Researcher: The target is a metallopeptidase family protein from Chloroflexota: MRRRRLRITPELVERVWSEILAALPPDLRRAVDNLAVLLEEEPDPEHRQALGLPPGEHLYGMFEGPAWAERERAPIAWPSRIRIFRRPLEADFGDDPFRLRAELRRTLLHELGHYFGLSEEAMSRLGLE

The starting minibinder is: YNFYLSPDEAFELVRAREAEIERFVREKGLSPKQTQFVRWIVGDAREDAEAARQGRLPPWLIR

In silico complex, binder last:
């Protein structure tokens, strides 16, 4: 009846990402200066194949490119990127605006953990799985 | 996805995770940058849980 139709827009992603950046300690914030965040509709087949995901399993985001430690060792021209996938997030969480925002934030933090080279085990222990 | 926890239960879970995380950092030999990020995440989660115990929204949900 009263359906919440919150959508993930580029403006929402930018707002959530900006709040993360503003809350980071200065040293961490400087480390992520060159990390770009992109909003896409859904993962393409190449992304799913690279991650070995079963058909139909939702992927909310992914990290691509050099990790922070790799960029510290030498100049690298390739960008580091977090990709956020709109449709999977909306499909699973779009009926609850607070939960949708919380899951978007958790996805961004998860991919940021990959940028810093954290394992999936570490992510799980942090509650970012 | 565990939305059945009360604010007090969520707060106690975060405290238990804090103790575990410091042990994890030492055992896995995380780099200084990784350790800084891990500690920041745990502190952020603690702030969220404390806000919930007081009936407040997390700061990052303002507006």
């Amino acid at each position: 009846m009263r359906r919440r139709r919150l959508r993930i827009t580029p403006e929402l992603v930018e707002r959530v990402w900006s709040e993360i950046l503003a809350a980071l300690p200065p040293d961490l914030r400087r480390a992520v200066d060159n990390l770009a965040v992109l909003l896409e509709e859904e993962p393409d087949p190449e992304h799913r194949q690279a991650l070995g995901l079963p058909p139909g399993e939702h992927l909310y985001g992914m990290f691509e490119g050099p990790a922070w430690a790799e960029r510290e060792r030498a100049p690298i021209a390739w960008p580091s990127r977090i990709r956020i996938f709109r449709r999977p997030l909306e499909a699973d969480f779009g009926d609850d605006p607070f939960r949708l925002r919380a899951e978007l934030r958790r996805t961004l933090l998860h991919e940021l953990g990959h940028y810093f080279g954290l394992s999936e085990e570490a992510m799980s222990r942090l509650g970012l799985e | 996805y565990n939305f059945y926890l009360s604010p007090d239960e969520a707060f106690e879970l975060v405290r238990a995770r804090e103790a575990e995380i410091e042990r994890f950092v030492r055992e896995k030999g995380l780099s200084p940058k990784q350790t800084q990020f891990v500690r920041w995440i745990v502190g952020d989660a603690r702030e969220d849980a404390e806000a919930a115990r007081q009936g407040r929204l997390p700061p990052w949900l303002i507006r």

Modeller: All structures and outcomes here come from computation rather than experiment.

Researcher: Does changing the binder's Phe24 to Ile make the association less stable?

Modeller: No, predicted stability is about the same, so the starting design remains the reference. On the first helix, Ile keeps the ring's contact with target Arg125 but trades Glu121 and Ala122 for Leu126.

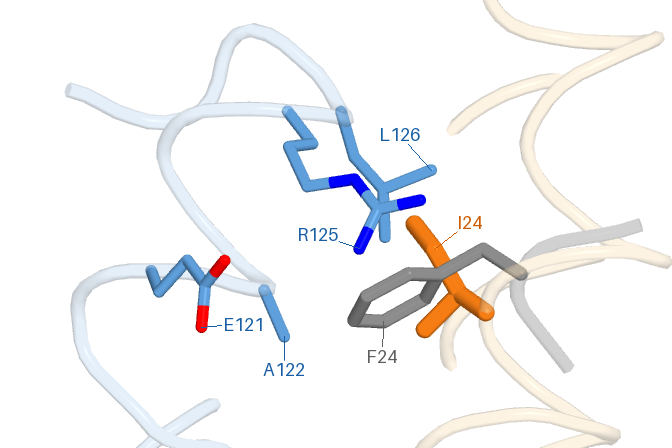
Phe24 to Ile, with the old side chain gray, the new one orange, and target Glu121, Ala122, Arg125 and Leu126 blue. Dashes in these pictures mark polar contacts in a single prediction; the description keeps to bonds found in a majority of the models.

Researcher: Do Tyr1 to Gln and Lys33 to Tyr bring about stronger binding?

Modeller: No, predicted binding weakens. Loop position 1 has no steady contact either way. On the second helix, Tyr33 keeps target Leu28, Trp68 and Phe116 and adds Asp27 and Ala31, but binder Phe3 leaves target Arg99. These contacts don't clearly explain the decline.

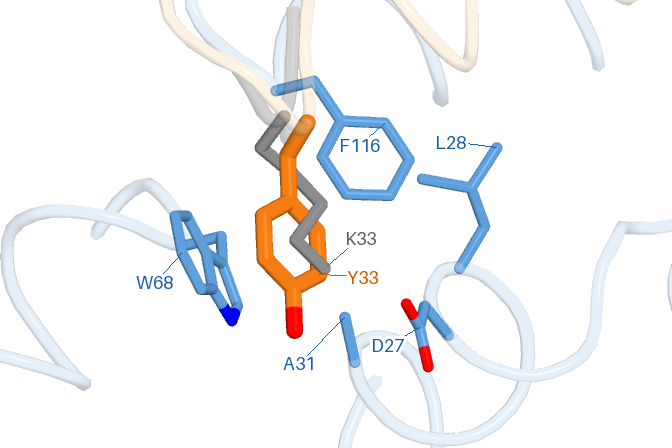
Lys33 to Tyr beside target Asp27, Leu28, Ala31, Trp68 and Phe116.

Researcher: With Gln34 to Phe, does the binder hold on any differently?

Modeller: Yes, its predicted hold is far weaker. Gln34, on the second helix, hydrogen-bonds to the backbone of target Phe116 and Gly117 and rests against Leu118. A phenyl ring cannot make those bonds, which may be the cause, though the mutant cannot be placed reliably.

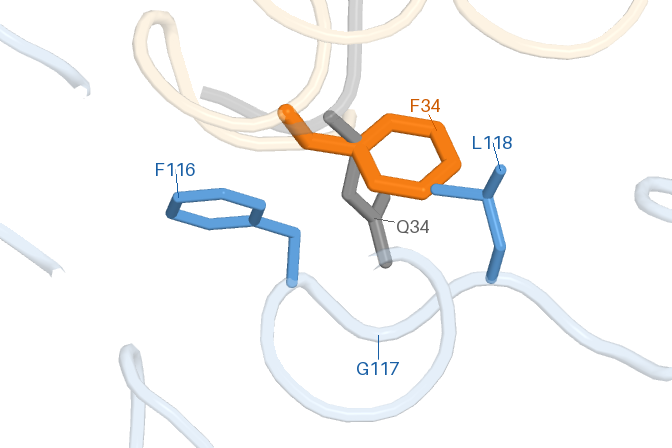
Gln34 to Phe with target Phe116, Gly117 and Leu118.

Researcher: Does Ile41 to Leu destabilize the association?

Modeller: Yes, the modelled association becomes less stable. Ile41, on the second helix, meets target Leu109, Leu126 and Leu128. Leucine misses Leu126, and binder Phe3 loses target Arg99. Both side chains are hydrophobic, so their different branching probably matters.

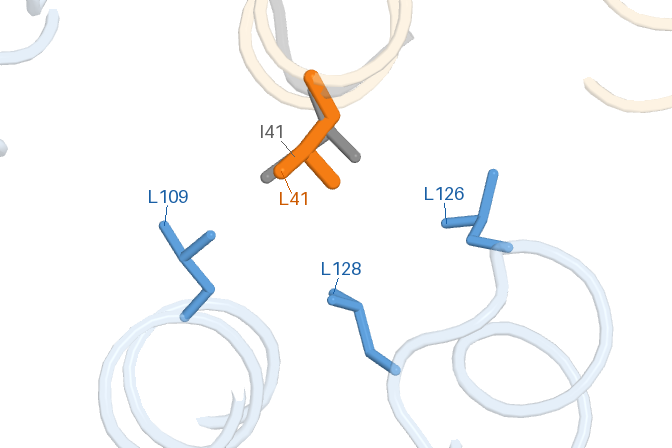
Ile41 to Leu among target Leu109, Leu126 and Leu128.

Researcher: Do Arg17 to Glu and Gln34 to Met strengthen binding?

Modeller: No, predicted binding roughly matches the reference. On the first helix, Glu17 gives up a hydrogen bond to target Arg125's backbone and contact with Leu126. Met34 loses glutamine's hydrogen bonds but lies against target Gly117 and Leu118, so its flexible chain may compensate through packing.

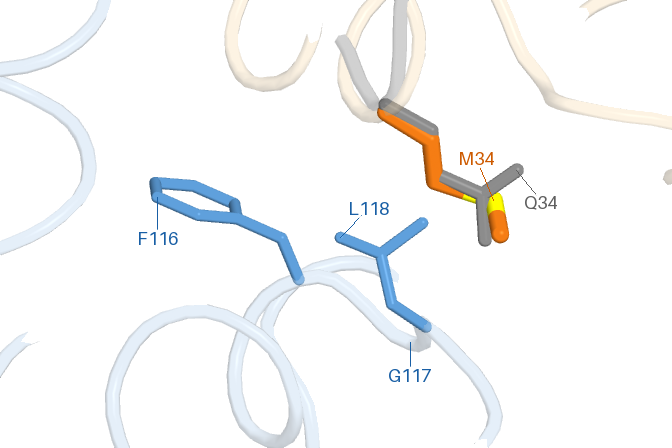
Gln34 to Met beside target Phe116, Gly117 and Leu118.

Researcher: If we swap in Val42 to Phe and Asp48 to Tyr, does the hold change?

Modeller: Yes, it is predicted to loosen. These second-helix residues only graze target Leu126 and Arg105, respectively, and neither aromatic replacement finds a lasting partner. Binder Phe3 and Trp60 also lose target Arg99 and Ala102, respectively.

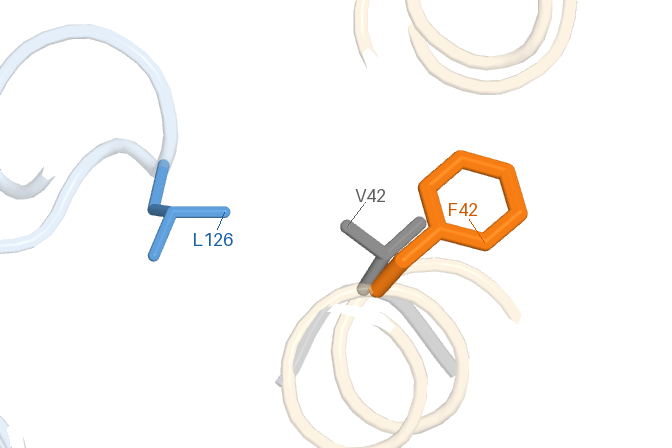
Val42 to Phe near target Leu126.

Researcher: Do Trp40 to Ile and Ile41 to Leu make the complex less stable?

Modeller: Yes, far less stable in the prediction, with no trustworthy bound arrangement. Trp40, on the second helix, hydrogen-bonds to target Ala23's backbone and covers Ala23, Leu24, Pro25 and Leu109. Isoleucine has neither its donor nor its breadth, which plausibly adds to the cost of Leu41 alone.

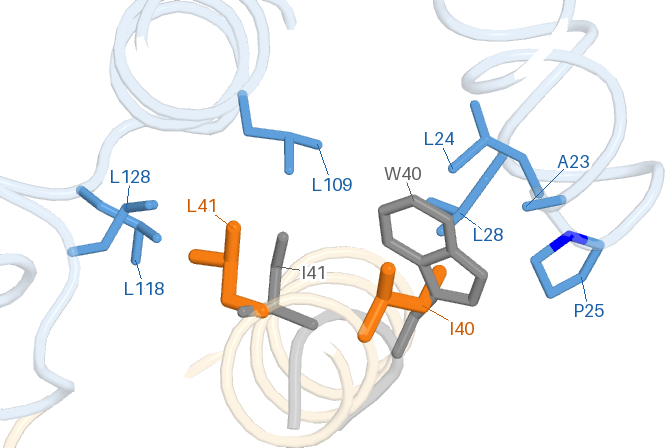
Trp40 to Ile and Ile41 to Leu with target Ala23, Leu24, Pro25, Leu109 and Leu128.

Researcher: Do Trp40 to Tyr and Trp60 to Glu give stronger binding?

Modeller: No, computed binding weakens greatly. Tyr40 retains some packing but loses the hydrogen bond and target Leu109. In the binder's closing loop, Glu60 abandons tryptophan's contacts with target Ala102 and Arg105. Either loss could contribute.

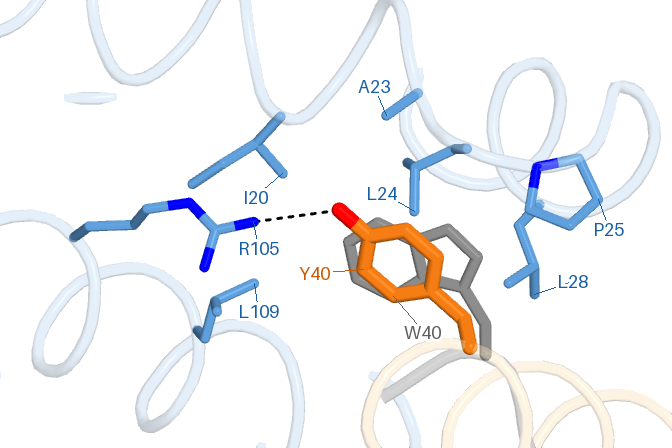
Trp40 to Tyr with target Ala23, Leu24, Pro25 and Leu109.

Researcher: With Arg17 to Trp and Leu61 to Trp, does the binder hold differently?

Modeller: Not really; the predicted hold is much as before. Trp17 preserves the bond to target Arg125's backbone and the contact with Leu126. Trp61, in the closing loop, loses target Phe98 and Arg101, and the contacts don't explain why that is tolerated.

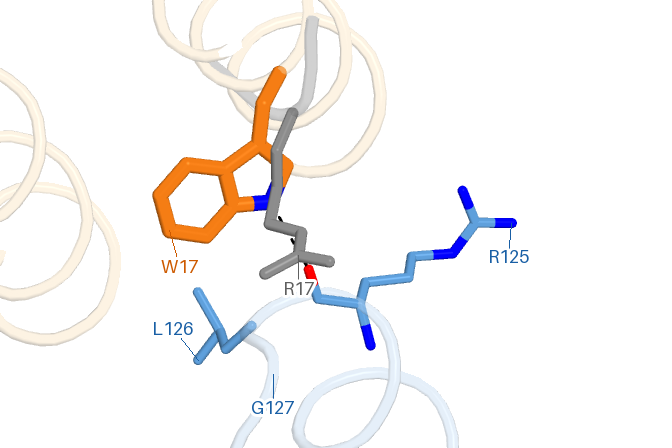
Arg17 to Trp beside target Arg125, Leu126 and Gly127.

Researcher: Do Gln36 to Glu and Leu61 to Gln lower stability?

Modeller: Yes, predicted stability falls. Glu36, on the second helix, still touches target Leu28 but puts a negative charge near Asp27. Polar Gln61 keeps target Phe98 and loses Arg101. Their effects cannot be separated here.

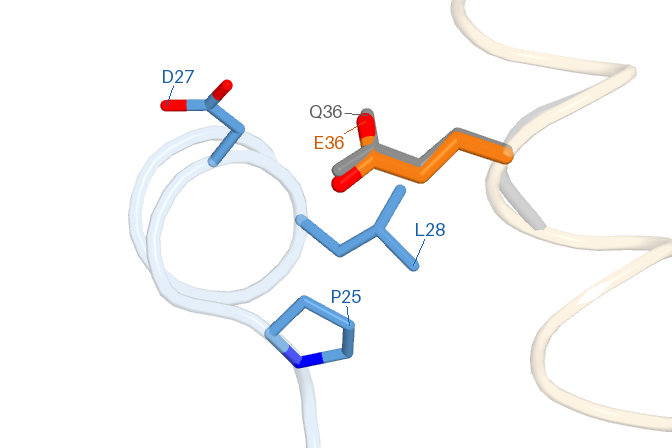
Gln36 to Glu near target Pro25, Asp27 and Leu28.

Researcher: Do Lys33 to Ile and Gln34 to Ser improve on the reference's binding?

Modeller: No, binding is expected to weaken. Ile33 keeps lysine's partners. Ser34 still bonds to target Phe116's backbone but loses Gly117 and Leu118, perhaps because it is too short.

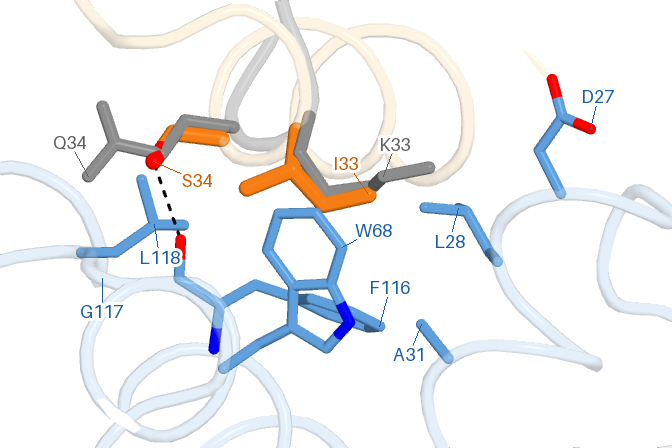
Lys33 to Ile and Gln34 to Ser with target Leu28, Trp68, Phe116, Gly117 and Leu118.

Researcher: If we swap in Phe24 to Leu, is the hold any different?

Modeller: Yes, the binder is predicted to hold on better, and this mutant becomes the reference. Leucine keeps target Ala122 and Arg125 and exchanges Glu121 for Leu126, while binder Glu27 gains a salt bridge to target Arg125. The isoleucine mutant has that bridge too but lacks Ala122, so leucine's shape may fit this target helix better.

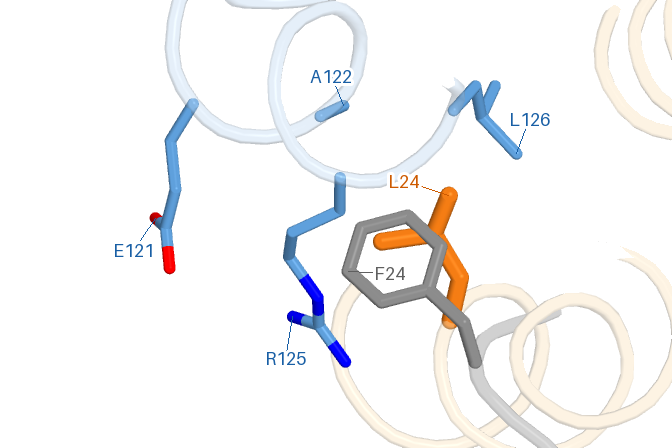
Phe24 to Leu beside target Glu121, Ala122, Arg125 and Leu126.

Researcher: Do Gln36 to Glu and Asp44 to Gln make the association less stable?

Modeller: No, the modelled association becomes more stable, and both substitutions carry forward. Glu36 again touches target Leu28 near the like-charged Asp27. On the second helix, Gln44 replaces a salt bridge to target Arg105 with glancing contacts on Ala23 and Arg105. The contacts don't account for the gain.

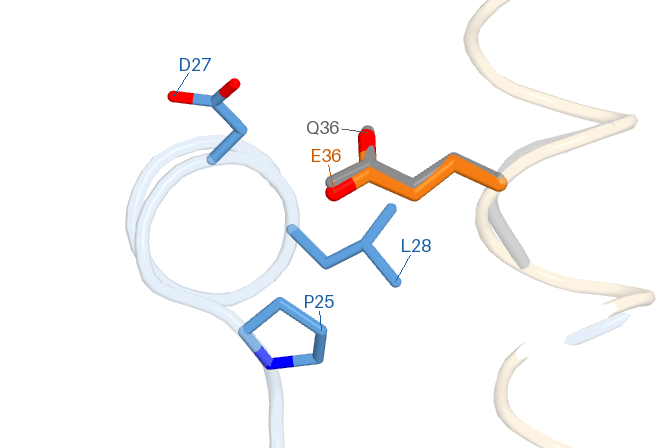
Gln36 to Glu with target Pro25, Asp27 and Leu28.

Researcher: Do Phe3 to Gln and Trp40 to Phe bring stronger binding than this reference?

Modeller: No, predicted binding weakens. In the opening loop, Gln3 loses the ring's packing against target Phe98, Arg99 and Ala102, and binder Tyr4 loses its hydrogen bond to Arg99. Phe40, like tyrosine earlier, misses target Leu109 and the bond to Ala23.

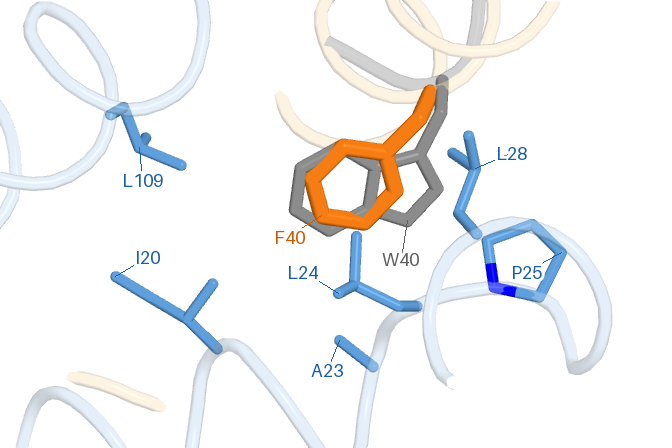
Trp40 to Phe with target Ala23, Leu24, Pro25, Leu28 and Leu109.

Researcher: With Phe3 to Val and Gln34 to Leu, does the hold change?

Modeller: Yes, the predicted hold drops sharply. Val3 makes no persistent contact, and Leu34 touches target Phe116 and Leu118 without glutamine's hydrogen bonds. Binder Leu24 and Glu27 also let go of target Arg125, so the cost may be spread over several sites.

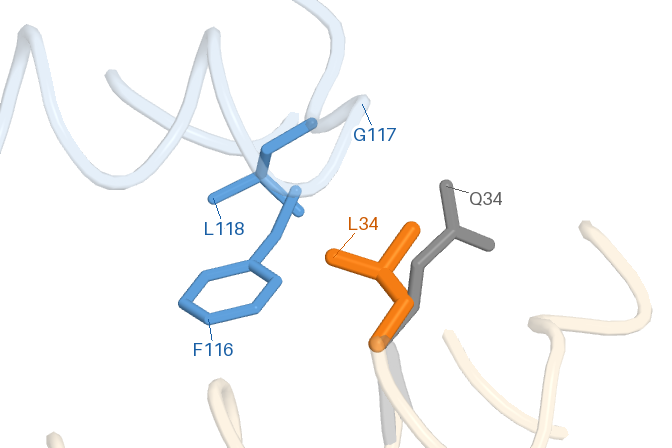
Gln34 to Leu beside target Phe116, Gly117 and Leu118.

Researcher: Do Ala10 to Arg and Val38 to Ala destabilize the complex?

Modeller: No, computed stability rises, and this mutant becomes the reference. Position 10, on the first helix, has no steady target contact either way. Ala38, on the second, keeps target Leu126 and loses Leu118. A smaller side chain might ease crowding, but neither substitution can be credited alone.

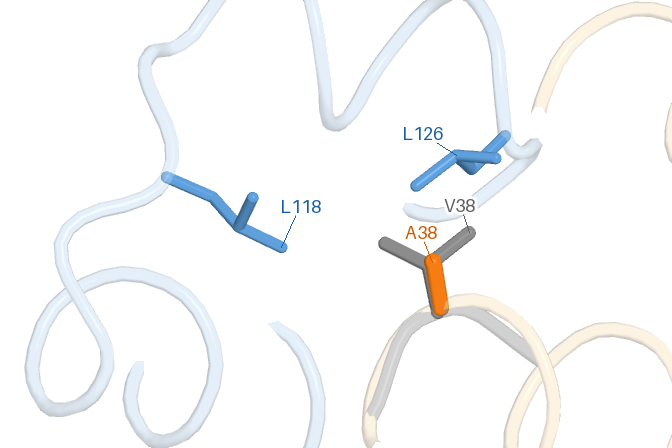
Val38 to Ala near target Leu118 and Leu126.

Researcher: Does Leu61 to Asp bring about stronger binding?

Modeller: No, predicted binding weakens. Leucine now lies against target Phe98 and Ala102, whereas aspartate finds no steady partner, probably because a charge suits that nonpolar patch poorly. Neighbouring binder Trp60 gains target Phe98 but loses Arg105 and a backbone hydrogen bond to Arg101.

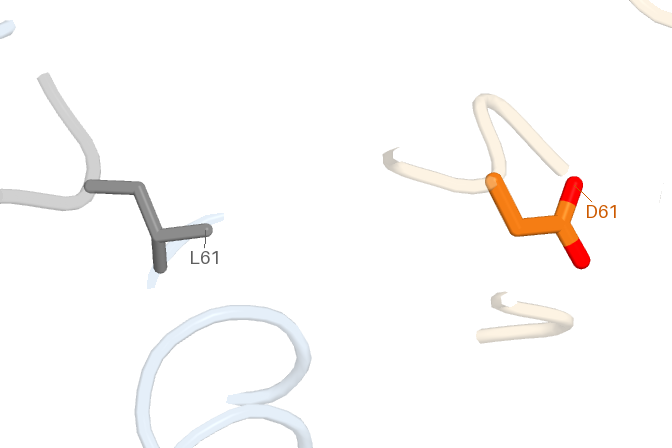
Leu61 to Asp, with the old binder laid onto the new pose and no target residue close enough to draw.

Researcher: Which design is best overall?

Modeller: The one combining Ala10 to Arg, Phe24 to Leu, Gln36 to Glu, Val38 to Ala and Asp44 to Gln. It is predicted to bind far better than the start, with a confidently modelled interface.

Its sequence is: YNFYLSPDERFELVRAREAEIERLVREKGLSPKQTEFARWIVGQAREDAEAARQGRLPPWLIR

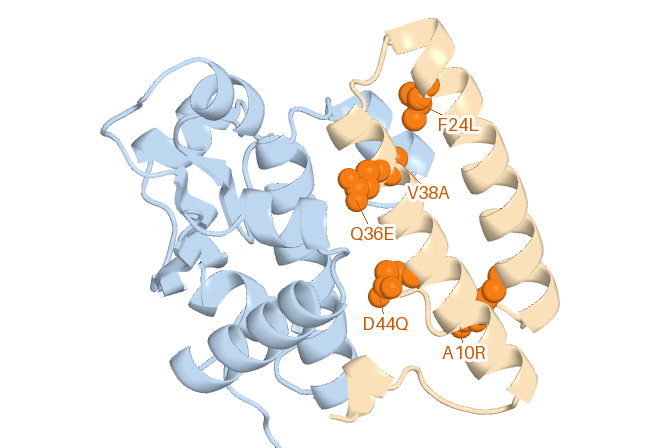
The final complex, with the target pale blue, the binder pale orange and side chains that differ from the start as orange spheres.

Researcher: What does this target want from a binder?

Modeller: The predictions favor a hydrophobic second-helix face anchored by hydrogen bonds to the target's backbone. Binder Trp40 bonds to target Ala23 and reaches Leu109, Ile41 meets target leucines, and Phe37, never varied, lies against target Leu28, Leu112 and Phe116. Binder Gln34 bonds to target Phe116 and Gly117, although methionine is tolerated in one paired mutant.

On the first helix, they favor leucine at 24, with Glu20 and Glu27 pairing with target Arg125. In the loops, they favor hydrophobic Phe3, Trp60 and Leu61 around target Phe98 and Ala102. Binder Glu36 with Gln44, which ultimately hydrogen-bonds to target Arg105, is supported only as a pair, as is Arg10 with Ala38.

They disfavor Phe at binder position 34, Leu at 41 and Asp at 61. Every mutant replacing Phe3 or Trp40 also fares worse, though each carries a second substitution.